Designing a minibinder for an Lrp/AsnC family regulator

A tyrosine, flanked by an isoleucine and two glutamates, sits on a helix next to an accessible beta strand. Together they form the binding site on the target, an Lrp/AsnC family transcriptional regulator from Sphingomonadales.

Target sequence: MQLDRADRKLLRALVANGRATQQELGDAAGLSPSAAARRQKALEDAGILRGYRADVNLRKLGMGATVMVTITLDSQSEEAMGAFEAAVAESPSIIRCHLMSGRNDYLLVVRAASIEDYEIIHRQEIARLPRVARIETAFALREVINRTVPPRLLE

The starting minibinder, 64 residues long: MKDSLRLDLYINGNLVRAAVYSNAEELNEKGVSGAFKAMREAKEEFGEHPYRLSVTNLAKLEAQ

The predicted pose of the binder on its target:
């Protein structure tokens, strides 16, 4: 599906506020409320808008530490990667996992309450991951931005 | 051959702890615990710093 200018403006408004009303979407996209609603549904039906999620302020809930963990496995076989990825899926503190090109095999993002809390998470979750040869841990000092859609796409 | 488990802790880019352990129990009880203690003490005394903790099983990594 090709996005026209009105679709991009509508998506920009929804990214900024998932609870935007038909009126607000219409105003943002230069459409009537009913036309905006139809375009929104069309984007949903096409799978462009996959759903809506609450944006939870983890820092206000005491989960202010972001920890970046890079992993090197002892093997890059499908068996080793499958075992590792299955274990990652069961880890309740890992919020993101990417298979990486380059020197390291995986990048994990972990949310924790503190360095002290992360020590427990490391022992109970990260150190137990199978097939791991190296674990490198770095703590994010500041979250400069946290976007889900590049603004360039919606210009 | 038994595991050679290396731990390196960097604070502000400086290597402040380095040790090798022969088993995971010693690594966890002495190495990891000691590294996190050092990080907590540095934070209390000097505030937030860039910390990097590396834990490597040298035998597994060489097998790559």
């Amino acid at each position: 599906m090709q996005l026209d200018r009105a679709d991009r403006k509508l998506l920009r408004a929804l990214v900024a506020n998932g609870r935007a009303t038909q009126q607000e979407l219409g105003d943002a996209a230069g459409l009537s409320p009913s036309a905006a609603a139809r375009r929104q549904k069309a984007l949903e039906d096409a799978g462009i808008l996959r759903g809506y999620r609450a944006d939870v302020n983890l820092r206000k809930l005491g989960m202010g530490a972001t920890v970046m963990v890079t992993i090197t496995l002892d093997s890059q076989s499908e068996e080793a990667m499958g075992a590792f990825e299955a274990a990652v899926a069961e880890s309740p503190s890992i919020i993101r996992c990417h298979l990486m090109s380059g020197r390291n095999d995986y990048l994990l993002v972990v949310r924790a309450a503190s360095i002290e809390d992360y020590e427990i998470i490391h022992r109970q979750e990260i150190a137990r991951l199978p097939r791991v040869a190296r674990i490198e841990t770095a703590f994010a000092l500041r979250e400069v931005i946290n976007r889900t859609v590049p603004p360039r796409l919606l210009e | 051959m038994k595991d050679s488990l290396r731990l390196d802790l960097y604070i502000n880019g400086n290597l402040v702890r380095a040790a090798v352990y022969s088993n995971a129990e010693e690594l966890n009880e002495k190495g990891v615990s000691g590294a996190f203690k050092a990080m907590r003490e540095a934070k209390e005394e000097f505030g937030e710093h860039p910390y990097r903790l590396s834990v490597t099983n040298l035998a597994k990594l060489e097998a790559q």

All structures and outcomes here are computed predictions, untested by experiment. Residues numbered up to 64 below belong to the binder, and higher numbers to the target.

At the start, the binder's third strand pairs with the target's strand through backbone hydrogen bonds from L53, V55 and N57 to T137, I135 and A133. Its first helix lies against the target helix bearing the tyrosine, Y118, and its second helix reaches D74 and A133. Each new design is made from the best design so far.

1. Q: What happens with N28E in the first helix and K60Y in the second? A: Predicted affinity is about the same, so the starting design stays. E28 hydrogen-bonds to H122 and makes a backbone hydrogen bond with R123, which N28 only grazes. Y60 still rests on D74 and A133 but lacks the lysine's salt bridge to D74, and Q64 loses some contact with L73 and D74. Gains and losses may cancel.

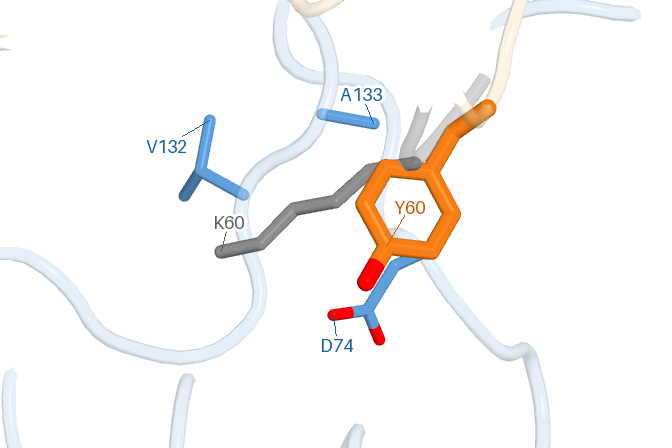
K60Y beside target D74, V132 and A133, with the old side chain gray, the new one orange and target residues blue. Throughout, dashed lines are the polar contacts of just the one model drawn; the description keeps to bonds found in a majority of the models.

2. Q: How does the binder fare with F36R in the first helix and Y51F in the third strand? A: The modelled interface deteriorates sharply. Beforehand, F36 lies against I115, Y118 and E119, and Y51 against I115 and F139. The new design cannot be placed reliably, so its contacts are unknown. Putting a charge where a phenyl ring covers a partly nonpolar patch is the likelier cause, though this pair cannot settle it.

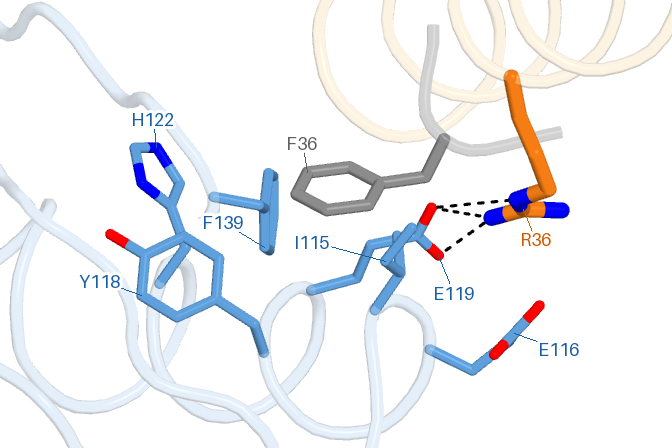
F36R with target I115, Y118, E119 and H122.

3. Q: What about H49V, in the loop before the third strand, with N57D in that strand? A: Predicted affinity is higher, and both substitutions are carried forward. The contacts do not explain the gain. V49 brushes L141 as the histidine does, and D57 keeps the asparagine's packing and backbone hydrogen bond with A133.

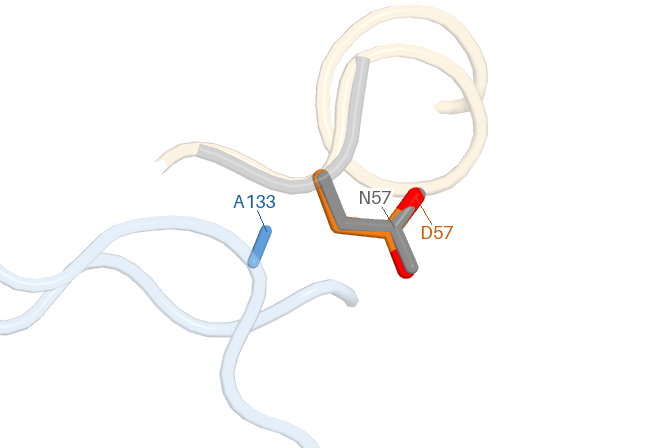
N57D next to target A133.

4. Q: Where do F36I and the third-strand substitution R52E lead? A: To much lower predicted affinity. I36 touches I115, E116 and E119 but misses Y118 and H122, both reached by the phenyl ring. Reversing the charge at 52 removes a salt bridge with E136, and the bridge from R40 to E119 also disappears. Either lost aromatic packing or lost charge pairing could be responsible.

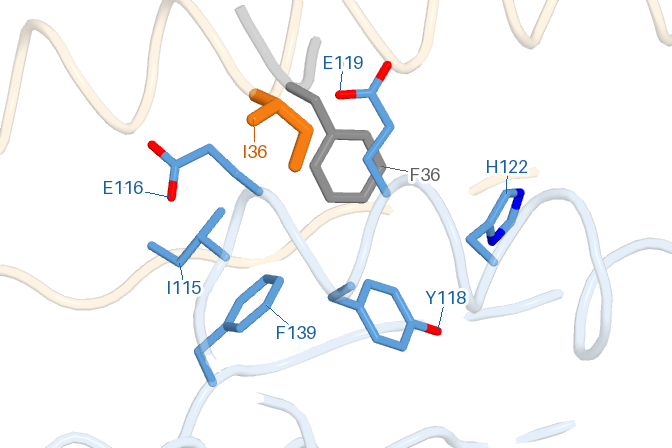
F36I among target I115, E116, Y118, E119 and H122.

5. Q: What comes of E48D in the loop and L53K in the third strand? A: The modelled interface deteriorates greatly, for no reason evident in the contacts. Residue 48 still skims L141, while K53 keeps the backbone bond to T137 and adds packing there. Q64 even gains a hydrogen bond to the D74 backbone. Perhaps a charge is costly to accommodate where the strands meet.

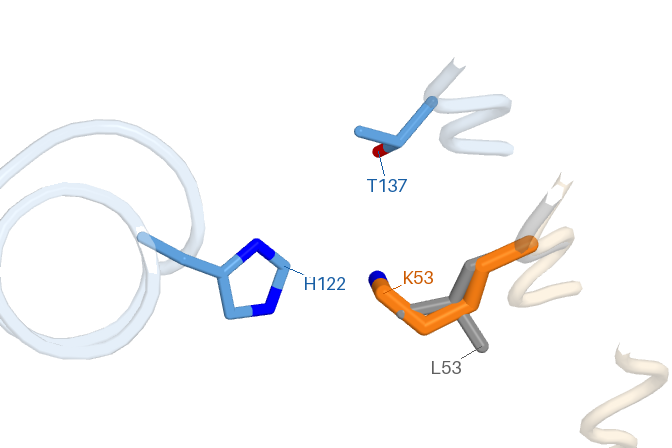
L53K with target H122 and T137.

6. Q: Suppose V32H in the first helix is combined with D57F? A: Predicted affinity is far lower, and no dependable bound arrangement emerges. In the best design so far, V32 only just reaches H122, and D57 pairs with the backbone of A133. Both replacements are bulkier, so crowding is possible at either position.

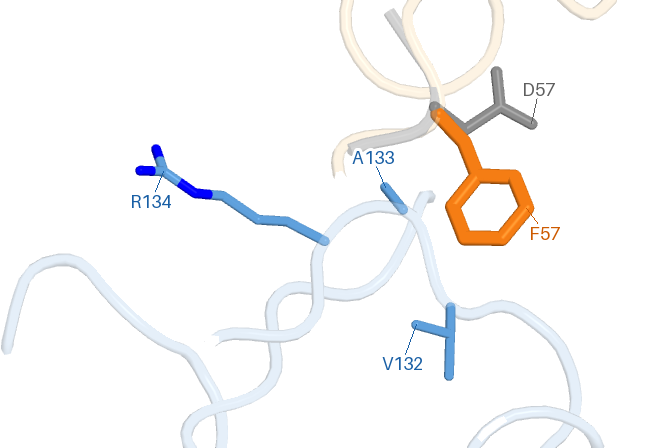
D57F near target V132, A133 and R134.

7. Q: What do R40Y and K60N, one in each helix, do together? A: They make the modelled interface deteriorate badly. R40 leans on E116 and forms a salt bridge with E119, whereas Y40 lies against I115 and E116 and offers E119 only a hydrogen bond. The shorter N60 keeps D74 but loses A133. Both substitutions remove a positive charge beside acidic target residues, which plausibly contributes.

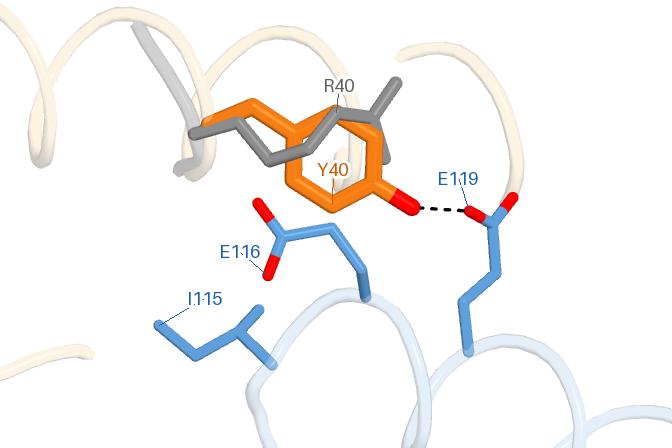
R40Y beside target I115, E116 and E119.

8. Q: What is the effect of P50A in the loop and T56A in the third strand? A: The modelled interface improves, making this the best design so far. A50 has less contact with L141 than the proline, and A56 lies against R134 as the threonine does. L61 gains packing against R134, while D57 loses its packing against A133. The binder may settle a little differently, but neither alanine can be credited alone.

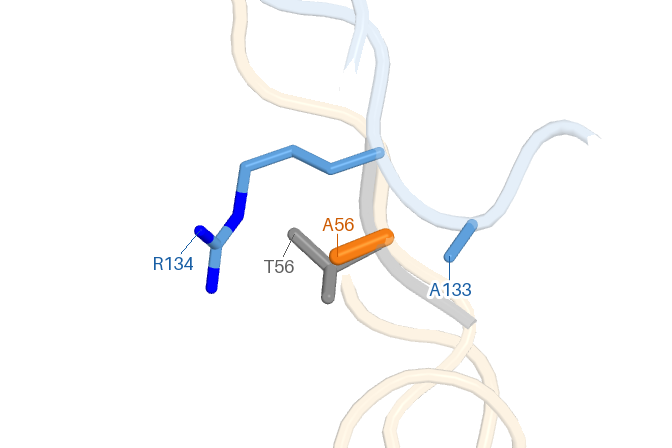
T56A with target A133 and R134.

9. Q: How does Y51F behave alongside N28L? A: Predicted affinity is essentially unchanged, and neither substitution is kept. F51 covers I115 and F139 just as the tyrosine does, suggesting that the hydroxyl is dispensable. L28 makes only glancing contact with H122, R123 and A127. This result points to F36R as the main problem in design 2.

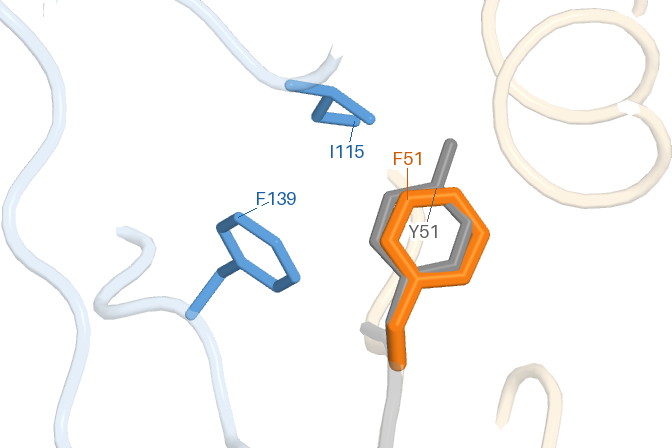
Y51F against target I115 and F139.

10. Q: What follows from D8E in the first strand and A56D in the third? A: Predicted affinity is lower. Residue 8 has no lasting contact with the target in either form. D56 keeps the packing against R134 and adds a salt bridge, but the binder's R6 now also sits near that arginine. Repulsion between the two, or the cost of stripping water from the aspartate, may outweigh the new pair.

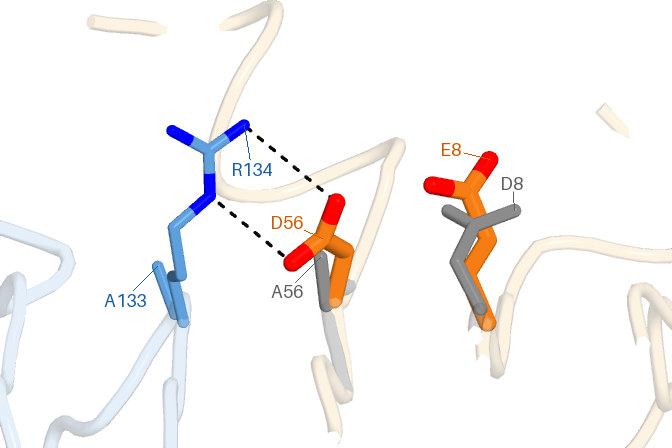
A56D and D8E, with target A133 and R134.

11. Q: And if F36I is paired with K60E? A: The modelled interface deteriorates severely, leaving the binder's position uncertain. The design gives up the ring that covers I115, Y118 and E119, along with a lysine that touches D74 and A133 and hydrogen-bonds to the V132 backbone. A glutamate could be repelled by D74, and a second large loss involving F36I casts suspicion on that substitution too.

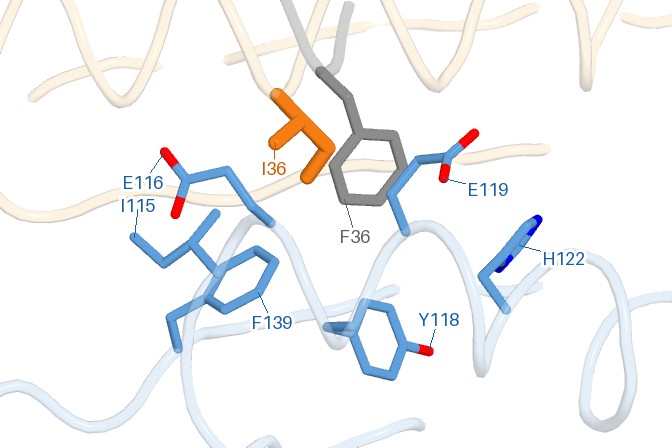
F36I with target I115, Y118, E119 and F139.

12. Q: What do L61Q in the second helix and Q64Y at the C-terminus bring? A: Far lower predicted affinity, with no trustworthy placement on the target. L61 ordinarily rests on A133 and R134, while Q64 touches D74 and hydrogen-bonds to the L73 backbone. A polar glutamine may replace the leucine's packing poorly, and tyrosine may not fit where the terminal glutamine sits.

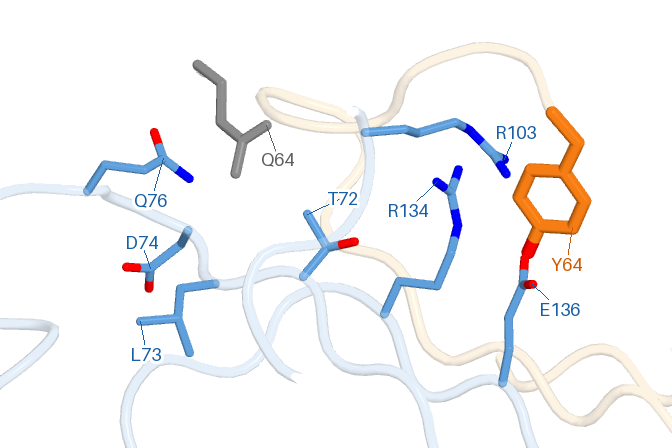
Q64Y laid onto the earlier design's pose, near target T72, L73, D74 and Q76.

13. Q: How do D57V and Q64M compare with the best design so far? A: The modelled interface deteriorates. V57 preserves the backbone bond to A133, but M64 makes no stable contact, giving up the glutamine's hold on L73 and D74. K60 gains a salt bridge to D74, evidently without compensating. The missing amide at 64 is a reasonable suspect, although D57V may share the blame.

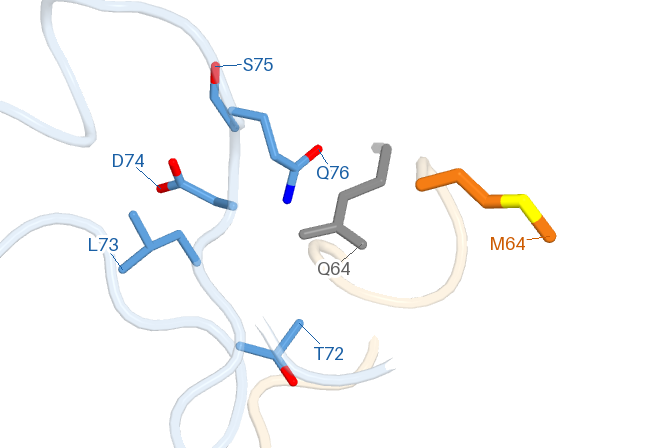
Q64M beside target L73, D74, S75 and Q76.

14. Q: What if the first helix takes both F36E and R40T? A: Predicted affinity is much lower, and the complex has no well-defined arrangement. The ring against I115 and Y118 is gone, as is the arginine that pairs with E119. With a new carboxylate introduced near E116 and E119, repulsion probably compounds the lost packing.

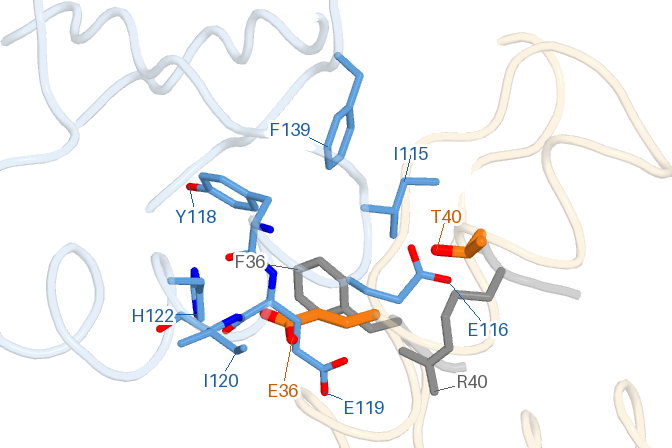
F36E and R40T laid onto the earlier design's pose, with target I115, E116, Y118 and E119.

15. Q: How do two histidines, R40H and L61H, perform? A: The modelled interface deteriorates by a wide margin. H40 hydrogen-bonds to E116 but makes no salt bridge with E119, consistent with a shorter, mostly neutral side chain. H61 keeps R134 and loses A133, and K60 loses its bond to the V132 backbone. Both helices give up contacts, so the cost may be shared.

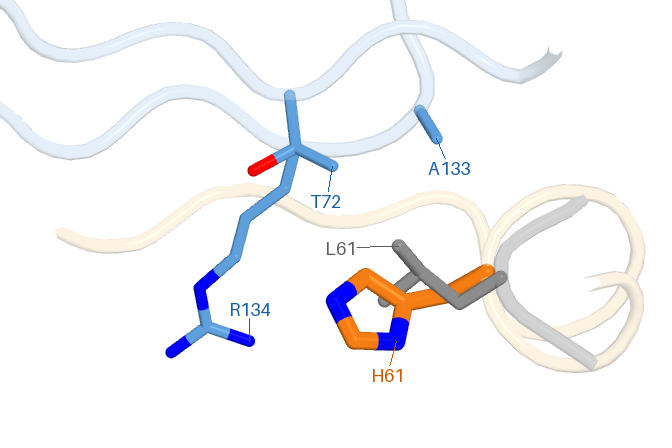
L61H near target T72, A133 and R134.

16. Q: What results from F36G with K60L? A: A far lower predicted affinity. Glycine has no side chain to cover Y118 and scarcely meets I115 or E119; it also tends to destabilize helices. L60 retains packing on D74 and A133 but cannot make the lysine's hydrogen bond to V132. New contacts from N28 to H122, V32 to E119 and R40 to I115 apparently fall short of replacing what is lost.

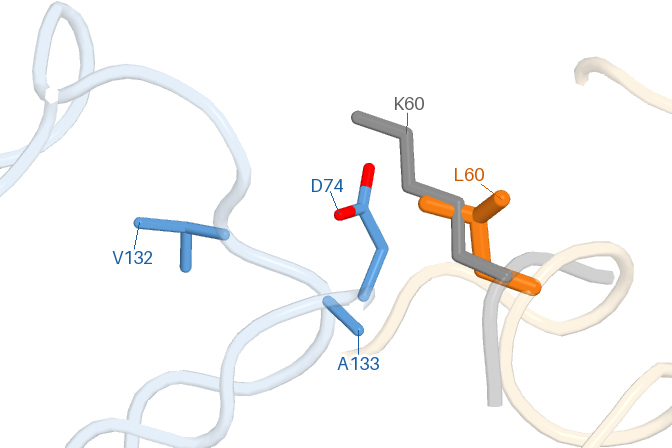
K60L with target D74, V132 and A133.

17. Q: What happens when Y51F accompanies V20N in the second strand? A: Predicted affinity is higher, and both substitutions are kept. F51 maintains the packing against I115 and F139, and neither valine nor asparagine at 20 holds a target contact. Elsewhere, K43 now rests on I115. Since Y51F with N28L changes little, an indirect effect of V20N is possible, but no design tests it alone.

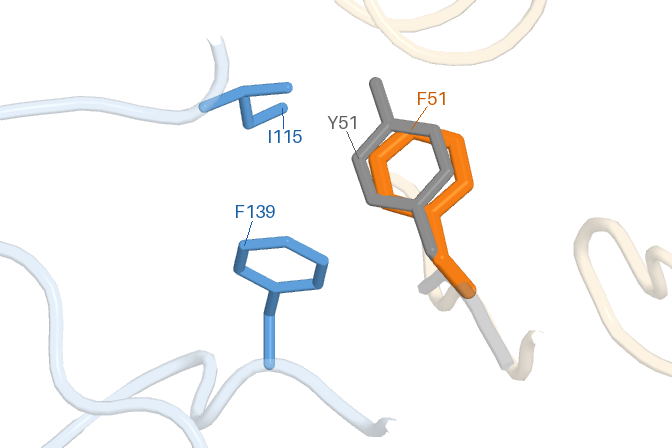
Y51F beside target I115 and F139.

18. Q: What about S33K in the first helix with S54W in the third strand? A: The modelled interface deteriorates. Residue 33 only grazes E119 either way. W54 extends the serine's contact with E136 to R134, and R52 gains packing on E136. These added contacts do not account for the decline, though the large indole may be awkward to accommodate.

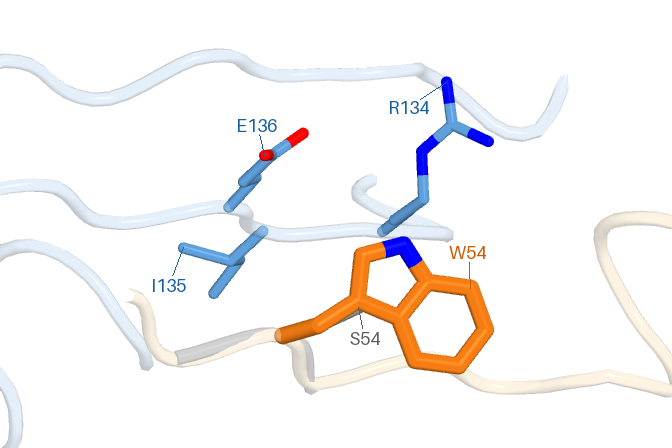
S54W with target R134, I135 and E136.

The overall best is design 17, whose predicted affinity is far higher than that of the start. It carries V20N, H49V, P50A, Y51F, T56A and N57D, and its interface is modelled with confidence.

Final sequence: MKDSLRLDLYINGNLVRAANYSNAEELNEKGVSGAFKAMREAKEEFGEVAFRLSVADLAKLEAQ

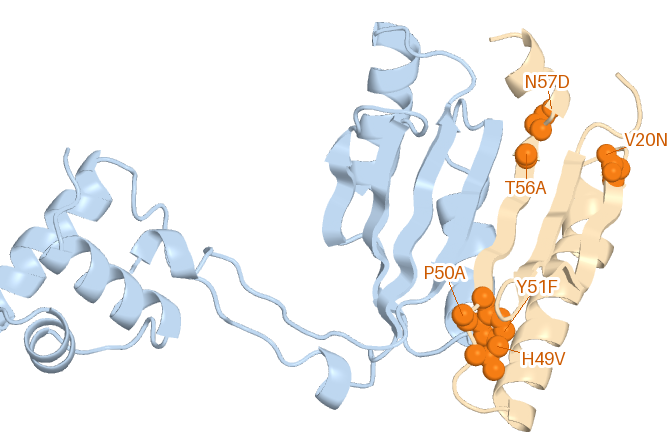
The whole final complex, with the target pale blue, the binder pale orange and side chains that differ from the start as orange spheres.

Against the target's helix, the predictions favor phenylalanine at binder position 36, covering I115, Y118, E119 and H122, and arginine at 40, pairing with E119. Every design that replaces either fares far worse, though always with a second substitution present. An aromatic ring at 51 covers I115 and F139 without needing a hydroxyl, and K43 adds packing on I115.

Along the target's strand, they favor backbone pairing through L53, V55 and D57, with small side chains at 54 and 56. Near the binder's C-terminus, they favor lysine at 60 beside D74 and V132, leucine at 61 against T72, A133 and R134, and glutamine at 64 to reach the L73 backbone.

The predictions argue against shrinking or charging position 36, removing the positive charge at 40, and placing acidic side chains opposite the target's acidic residues. They also discourage adding contacts for their own sake: designs with lysine at 53, tryptophan at 54 or aspartate at 56 each gain an interaction along the strand, yet have lower predicted affinity.